# Designing a nanobody against a DUF5329 domain-containing protein

Our target is a DUF5329 domain-containing protein from Gammaproteobacteria: MKTALVAWLVAFSVNAFASVHAEIDHLLYYVASTDCQYERNGSLHNGAEAVKHIQRKYDYYRDDIQSAEDFIAYSASKSALSGRYYWIHCDGQAPQKSQDWLSAELIRFRMAS

Our starting binder is a nanobody of 119 residues: QVQLVESGGGVVQPGRSLRLSCAASGFTSSIYEDGWYRQAPGKQRELVAYISGSRGTTRYADSVKGRFTISRDNSKNTMYLQMNSLKPEDTAVYYCARRDVDEDGDSYWGQGTQVTVSS

Here is the predicted structure of the unmutated complex.
């Protein structure tokens, strides 16, 4: 009974940590695989270019990031230089902020998990 | 108009210390990764020391751990490499480099400063 309780607690803790890591990995993949154009400081980038930029900021802020929401806020929301928000441009849709686009995908990912 | 200028190189005996400086000018971004690299004759340029992250996390080549220290003085827009217990194997041209984290990740290099460790 005691060993079974310890196993359950360890499995739950590992799953919770893995869930945050999995959420961030999913969001990086979502950016990398998009057909939409990522706008920062007036310039358009494809998904491959955008994910390299977001990964660079993620690595820079790694010690400040404890959740997928932190990841979005620090790495994929706005320029540190200009303060301008990043935007996503998908064919047939109005532009939206990158932070809103990624937050919506995070919610979808959590609901499917 | 961005510029990195190294200084403080020279000829020293083994076991002695030297401090390199890298003065940065013309940079407009607020987040950078900074490093020191070296290139010995006939060898590829290698990372020596690196400082990155919002909290100034450092990384060192195994060959210099415990002997070299990278630091920054933001008020002077200058980074440093303190080199202690110098060995002949540390003889190289030392380059500072800066990478812009926020924009396209462009790297900028100084012209280099010679460090020679010999008897």
């Amino acid at each position: 009974m005691k060993t079974a309780l310890v196993a359950w607690l360890v499995a739950f803790s590992v799953n919770a940590f893995a869930s945050v890591h999995a959420e961030i990995d999913h969001l990086l993949y979502y950016v990398a695989s998009t057909d939409c154009q990522y706008e920062r400081n007036g310039s358009l980038h494809n998904g491959a270019e955008a994910v390299k930029h977001i990964q660079r900021k993620y690595d820079y802020y790694r010690d400040d990031i404890q959740s997928a929401e932190d990841f979005i806020a620090y790495s994929a929301s706005k320029s540190a230089l200009s303060g301008r928000y990043y935007w996503i441009h998908c064919d047939g849709q109005a532009p939206q902020k990158s932070q809103d686009w990624l937050s919506a995908e995070l919610i979808r990912f959590r609901m499917a998990s | 108009q961005v510029q990195l200028v190294e200084s403080g190189g020279g000829v020293v005996q083994p076991g002695r210390s030297l401090r390199l400086s890298c003065a940065a000018s013309g940079f407009t971004s607020s987040i950078y990764e900074d490093g020191w690299y070296r290139q010995a004759p006939g060898k590829q340029r290698e990372l020596v020391a690196y400082i990155s992250g919002s909290r100034g996390t450092t990384r060192y080549a195994d060959s210099v751990k415990g002997r070299f220290t990278i630091s920054r003085d933001n008020s002077k827009n200058t980074m440093y490499l303190q080199m202690n217990s110098l060995k002949p194997e540390d003889t190289a041209v030392y380059y500072c480099a800066r990478r812009d984290v926020d924009e396209d990740g462009d790297s900028y290099w100084g012209q280099g400063t010679q460090v020679t460790v010999s008897s």

Let's look at the site. The target's helices supply His53, Arg56, Lys57, Tyr60, Tyr61, Asp63 and Asp64. A strand adds Arg40, and loops add Ser79, Ala80, Leu81 and Tyr86. The nanobody meets these basic, aromatic and acidic surfaces with its loops CDR1, CDR2 and CDR3. We number each chain sequentially, without an antibody numbering scheme.

All the structures and binding outcomes here are computed, and none has been measured. We compare each variant with the parent sequence, meaning the best design so far.

1. We begin in CDR3, with glutamine in place of Asp104, which forms a salt bridge with the target's Arg40. With this swap, the modelled complex seems about as tightly bound, so we keep the parent sequence. Gln104 only grazes the target's Arg40, His45 and Arg56. Elsewhere, binder Thr57 gains a hydrogen bond to target Asp63, and binder Glu103 settles against target Leu81. The salt bridge may be dispensable, or these gains may offset its loss.

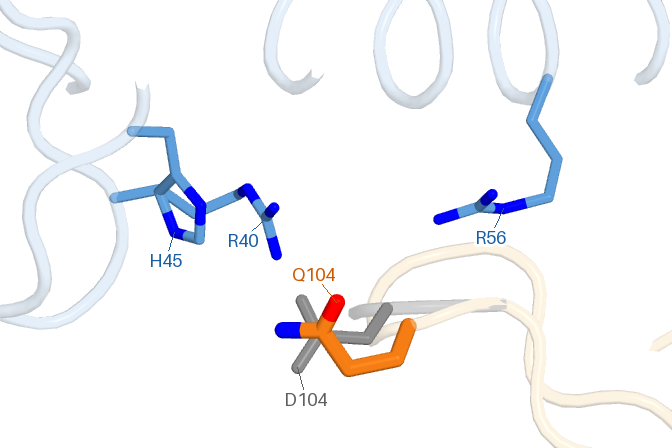
Glutamine (new, orange) in place of Asp104 (old, gray), with the target's Arg40, His45 and Arg56 in blue. Dashes in these pictures mark polar contacts in a single prediction; some don't hold up in repeat predictions, and the text doesn't count them.

2. Next is leucine in place of Ile31, a CDR1 residue resting on the target's Tyr60 and Ala80. This variant is predicted to bind about as well as the parent sequence, and is not carried forward. Leu31 keeps those contacts and reaches target Tyr61, while binder Val101 loses its backbone hydrogen bond to target Arg56. The patch appears to accept either aliphatic shape.

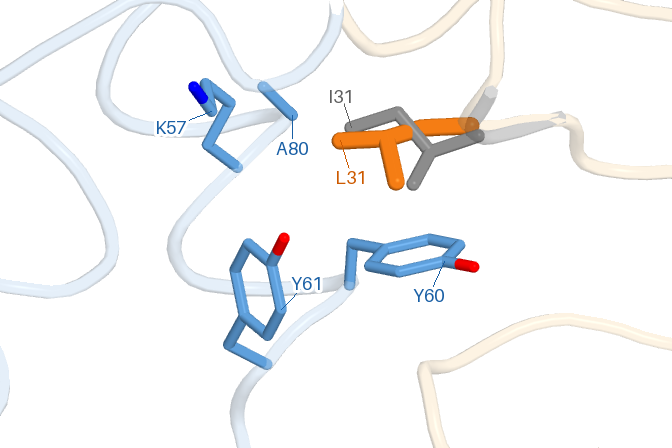
Leucine in place of Ile31, with the target's Lys57, Tyr60, Tyr61 and Ala80.

3. Now consider isoleucine in place of Asp102 in CDR3. The aspartate pairs with the target's Lys57, lies against Ser79 and Ala80, and hydrogen-bonds to Ser79 and the backbone of Ala80 and Leu81. Its own backbone bonds to target His53. Following this swap, the binder is expected to bind far less tightly, and Asp102 stays. The variant has no reliable predicted placement. The likely reason is that a hydrocarbon side chain can neither balance the lysine's charge nor accept hydrogen bonds from the target's loop.

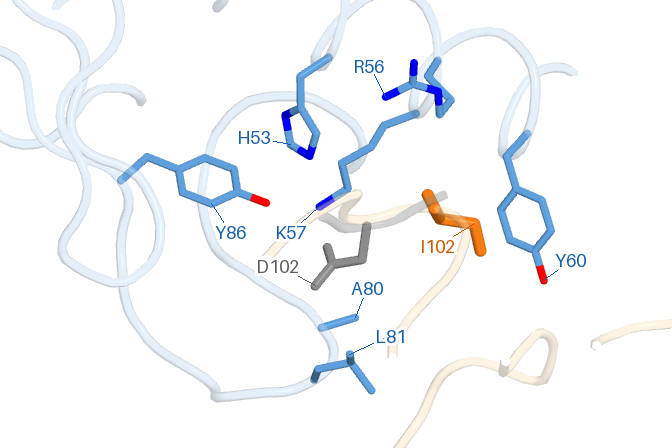
Isoleucine in place of Asp102, with target residues including His53, Lys57, Ala80 and Leu81.

4. Here we have phenylalanine in place of Ile31 and glycine in place of Arg55. Ile31 touches the target's Tyr60 and Ala80, while Arg55, in CDR2, leans on target Asp63, hydrogen-bonds to its backbone and forms a salt bridge with Asp64. With these swaps, the modelled complex seems far more loosely bound, so neither is kept. Its geometry is uncertain. Glycine removes a positive charge from an acidic patch, and the ring may crowd its neighbours, but we cannot separate the effects.

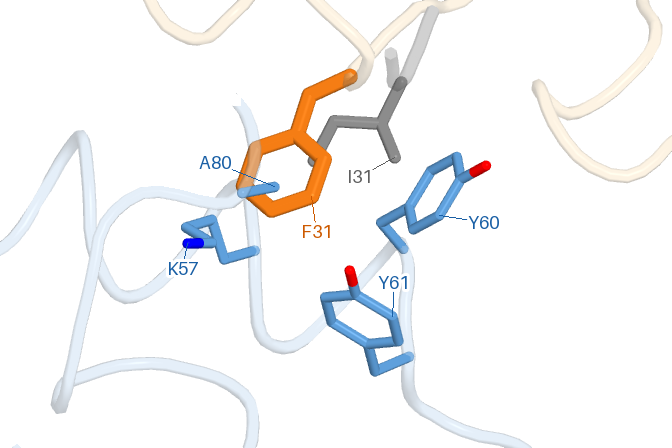
Phenylalanine in place of Ile31, overlaid on the parent's pose, with the target's Lys57, Tyr60, Tyr61 and Ala80.

5. Within CDR2, take tyrosine in place of Gly53 and isoleucine in place of Arg55. The glycine just brushes the target's Tyr60, and the arginine engages its Asp63 and Asp64. This variant is predicted to bind much less tightly than the parent sequence, and we set it aside. No dependable binding arrangement emerges. Losing the arginine is again a plausible cause, though a large ring where there was no side chain could also be responsible.

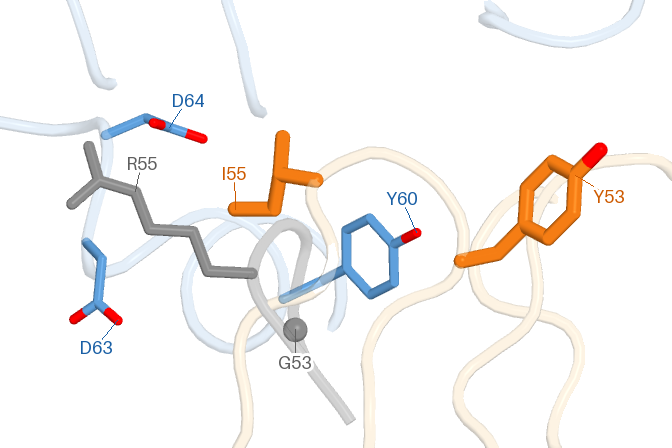
Isoleucine in place of Arg55 and tyrosine in place of Gly53, with the target's Tyr60, Asp63 and Asp64.

6. Next come arginine in place of Ser52 in CDR2 and threonine in place of Val101 in CDR3. The serine hardly reaches the target's Tyr60. The valine sits against the target's Arg56, Lys57 and Tyr60, with its backbone bonded to Arg56. Following these swaps, the binder is expected to hold the target far more weakly, so both are dropped. We have no trustworthy contacts to inspect. Threonine may bring an unwelcome hydroxyl into a packed spot, or arginine may be too long for position 52.

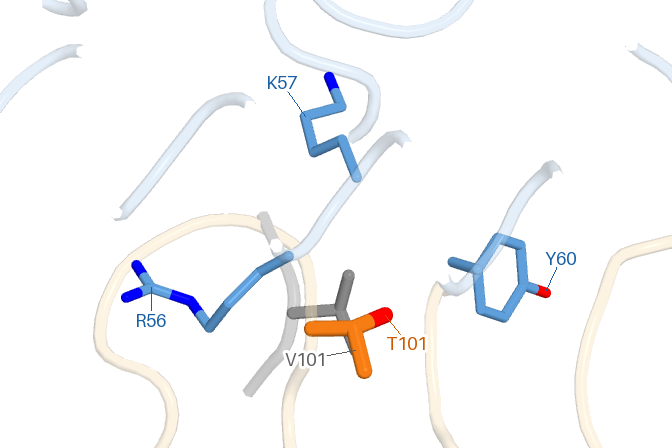
Threonine in place of Val101, with the target's Arg56, Lys57 and Tyr60.

7. Now we have tryptophan in place of Ser30 in CDR1 and valine in place of Ser54 in CDR2. Ser30 skims the target's Ala80 and Leu81. Ser54 rests on the target's Tyr60 and Tyr61, bonds backbone to backbone with Tyr60, and hydrogen-bonds to Asp64. With this pair, the computed complex seems much looser, and the parent sequence stands. The binder's position is unresolved. Valine has no hydroxyl to offer the aspartate, and tryptophan adds considerable bulk, so either could be the cause.

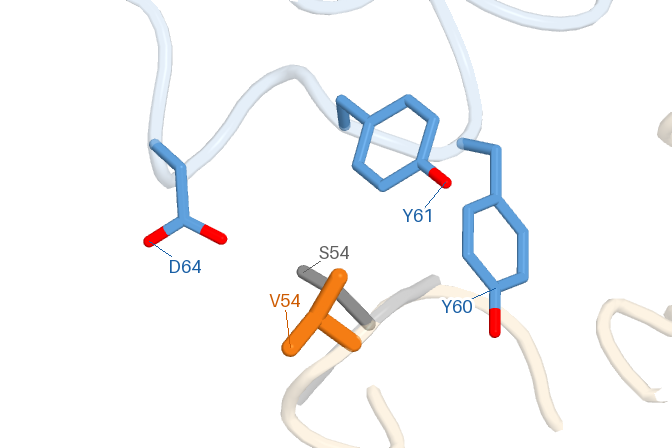
Valine in place of Ser54, with the target's Tyr60, Tyr61 and Asp64.

8. Back in CDR3, take glutamine in place of Glu103. The glutamate forms a salt bridge with the target's Arg40, hydrogen-bonds to Asn41, and bonds through its backbone to Arg40 and Arg56. This variant is predicted to bind more tightly, and it becomes the parent sequence. Of those contacts, Gln103 retains only the backbone bond to Arg56, while binder Asp104 gains a salt bridge with that arginine. Removing a charge from this acidic loop may let the neighbour pair more favorably, although the contacts alone don't fully explain the gain.

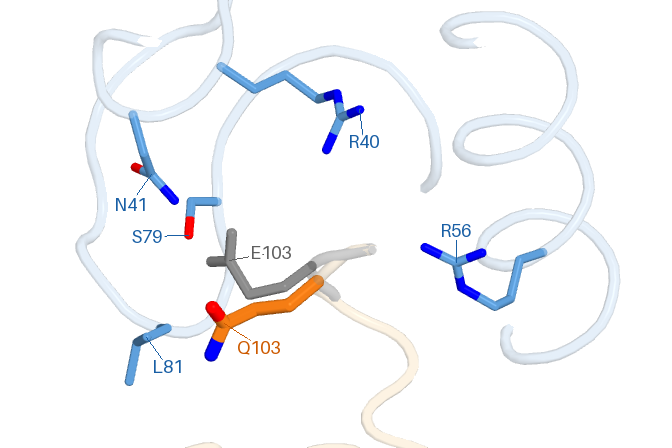
Glutamine in place of Glu103, with the target's Arg40, Asn41, Arg56, Ser79 and Leu81.

9. We turn to methionine in place of Glu33, a CDR1 residue with no consistent target contact. Following this swap, the binder is expected to bind less tightly, so Glu33 remains. Methionine makes no lasting contact either, leaving the result unexplained by the interface. Perhaps the glutamate helps organize the binder's own loops.

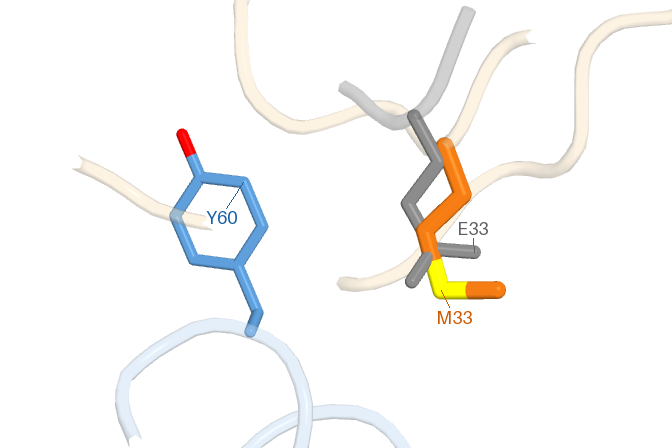
Methionine in place of Glu33, with the target's Tyr60.

10. In CDR2, we now have threonine in place of Ser52 and lysine in place of Gly53. Both original residues make only glancing contact with the target's Tyr60. With these swaps, the modelled complex seems far more loosely bound, and we keep neither. The prediction settles on no clear arrangement. One possibility is that this turn needs glycine's small size or flexibility, but threonine's added branch could also matter.

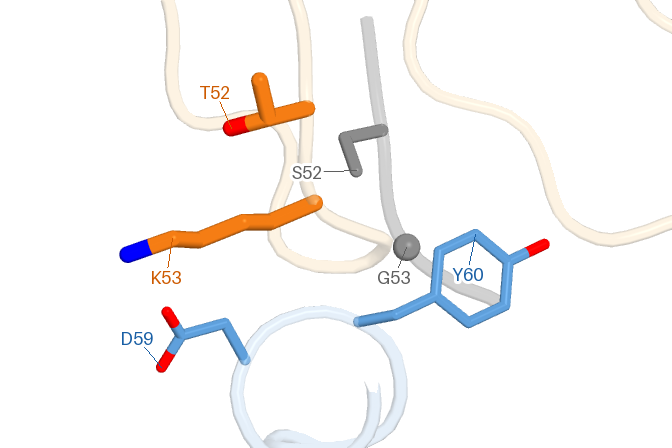
Lysine in place of Gly53 and threonine in place of Ser52, with the target's Asp59 and Tyr60.

11. Consider threonine in place of Ser54 together with asparagine in place of Asp104. In the parent sequence, Ser54 hydrogen-bonds to target Asp64 and shares a backbone bond with Tyr60, while Asp104 forms salt bridges with the target's Arg40 and Arg56. This variant is predicted to bind more tightly, so both swaps join Gln103 in the parent sequence. Thr54 loses the backbone bond, keeps the bond to Asp64, and nestles against Tyr60, Tyr61 and Asp64. Asn104 trades the salt bridges for a hydrogen bond to Arg40. Elsewhere, binder Ser30 meets target Leu81, the Gln103 backbone bonds to target Arg40, and binder Asp102 loses a hydrogen bond to target Tyr86. Threonine's methyl plausibly adds packing while preserving the hydroxyl, but neither swap can take the credit alone.

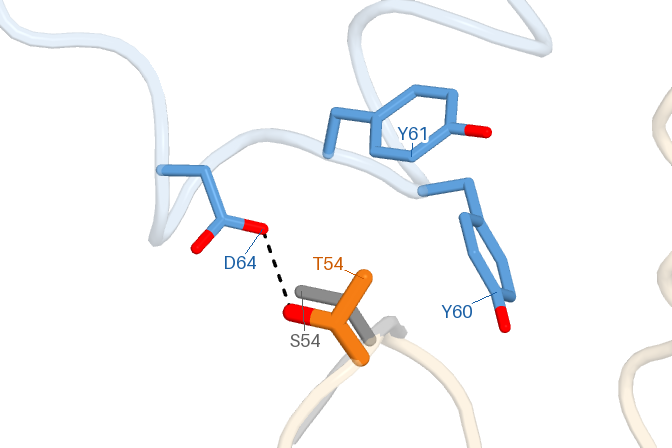
Threonine in place of Ser54, with the target's Tyr60, Tyr61 and Asp64.

12. Next is glutamate in place of Arg99, a CDR3 residue that lies against the target's Arg56, bringing positive charges close together. Following this swap, the binder is expected to bind far less tightly, and Arg99 stays. No convincing placement is found, even though opposite charges ought to attract. We might infer that the arginine's packing, or its support of the binder's acidic CDR3, outweighs the repulsion.

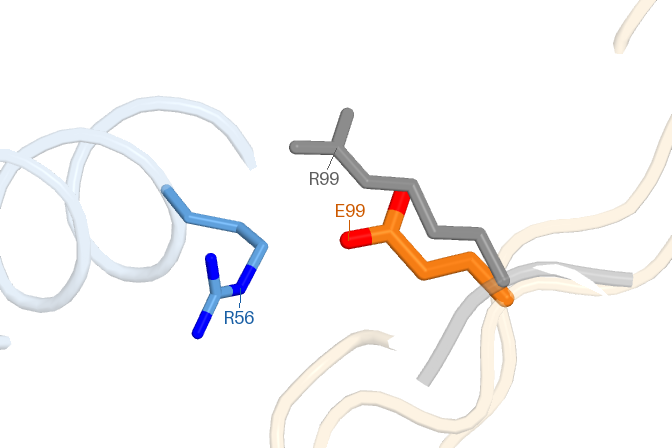
Glutamate in place of Arg99, overlaid on the parent's pose, with the target's Arg56.

13. Now take isoleucine in place of Val101, which contacts the target's Arg56, Lys57 and Tyr60. With this swap, the modelled complex seems about as tightly bound, so we retain valine. Ile101 touches the same residues and preserves the backbone hydrogen bond to Arg56. There appears to be room for another carbon, but little to gain from it.

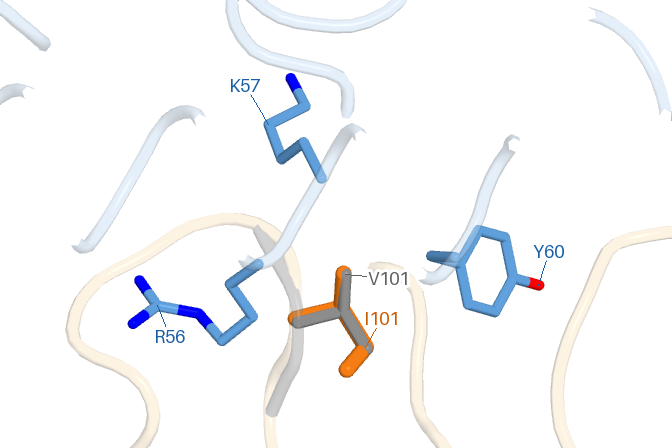
Isoleucine in place of Val101, with the target's Arg56, Lys57 and Tyr60.

14. Here we have phenylalanine in place of Ile31 and tryptophan in place of Thr54. Both existing residues rest on the target's Tyr60 and Tyr61, with Ile31 also touching target Ala80 and Thr54 bonding to target Asp64. This variant is predicted to bind far less tightly than the parent sequence, and is discarded. Its contacts cannot be read reliably. The rings may be too large for the space beside the tyrosines, and tryptophan also removes the hydroxyl. Which swap matters more remains open.

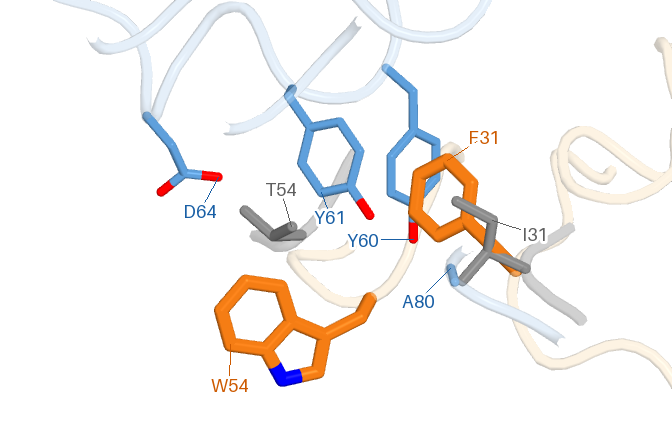
Tryptophan in place of Thr54 and phenylalanine in place of Ile31, overlaid on the parent's pose, with the target's Tyr60, Tyr61, Asp64 and Ala80.

15. We move to asparagine in place of Gln103, which leans on the target's Leu81 and bonds through its backbone to Arg40 and Arg56. Following this swap, the binder is expected to bind less tightly, so glutamine remains. Asn103 keeps only the bond to Arg56, although binder Asp102 gains packing against target Lys57 and a hydrogen bond to Tyr86. Asparagine offers the same amide on a shorter chain, so it probably lacks the necessary reach.

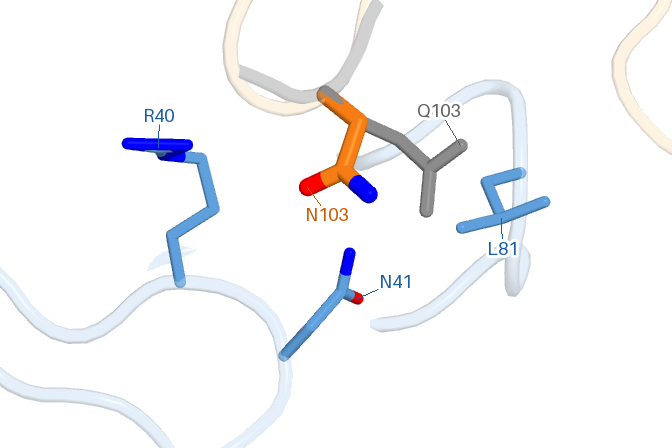
Asparagine in place of Gln103, with the target's Arg40, Asn41 and Leu81.

16. Now consider glutamine in place of Arg99, a neutral residue where arginine presses against the target's Arg56. With this swap, the computed complex seems far more loosely bound, and the parent sequence stands. Gln99 scarcely reaches Arg56, and binder Ser30 loses its packing against target Leu81. Since neutralizing and reversing the charge both fare poorly, arginine's length or charge probably helps hold this region in shape.

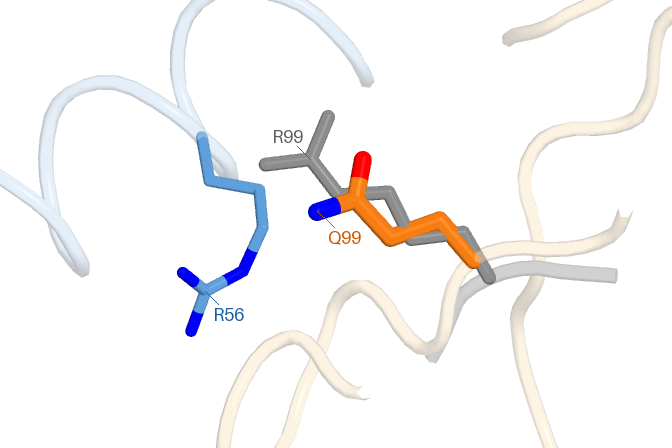
Glutamine in place of Arg99, with the target's Arg56.

The best design overall is variant 11, which is predicted to bind far more tightly than the starting nanobody and has a confidently modelled interface. It carries threonine in place of Ser54, glutamine in place of Glu103 and asparagine in place of Asp104.

Here is its sequence: QVQLVESGGGVVQPGRSLRLSCAASGFTSSIYEDGWYRQAPGKQRELVAYISGTRGTTRYADSVKGRFTISRDNSKNTMYLQMNSLKPEDTAVYYCARRDVDQNGDSYWGQGTQVTVSS

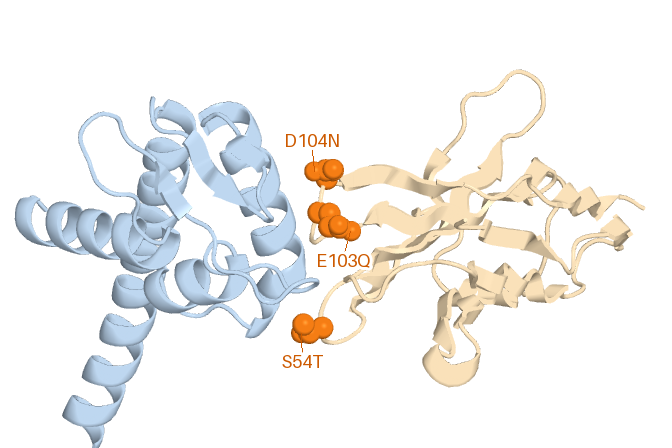
The whole final complex, with the target in pale blue, the binder in pale orange, and side chains that differ from the start as orange spheres.

So what does this target want from a binder? In CDR3, the predictions favor aspartate at 102, where it engages the target's Lys57 and the loop from Ser79 to Leu81. They favor valine or isoleucine at 101, against the target's Arg56, Lys57 and Tyr60, and arginine at 99 despite the nearby positive charge. At 103, glutamine does better than either glutamate or the shorter asparagine. Position 104 can carry a neutral amide, so the target's Arg40 does not appear to need a salt bridge.

In the other loops, the predictions favor isoleucine or leucine at 31 beside the target's tyrosines. Facing its Asp63 and Asp64, they favor keeping a small hydroxyl-bearing residue at 54 and arginine at 55, with binder Thr57 adding a hydrogen bond. Our evidence at 54 and 55 comes only from paired swaps.

The predictions argue against a hydrophobic replacement for Asp102, against giving up Arg99, and against assuming that a residue such as Glu33 is free to change because it lacks target contacts. They also disfavor large side chains at binder positions 30, 31 and 52 through 54, although those too appear only in pairs. Both predicted gains come from modest changes that stay close to the original side chains' shapes.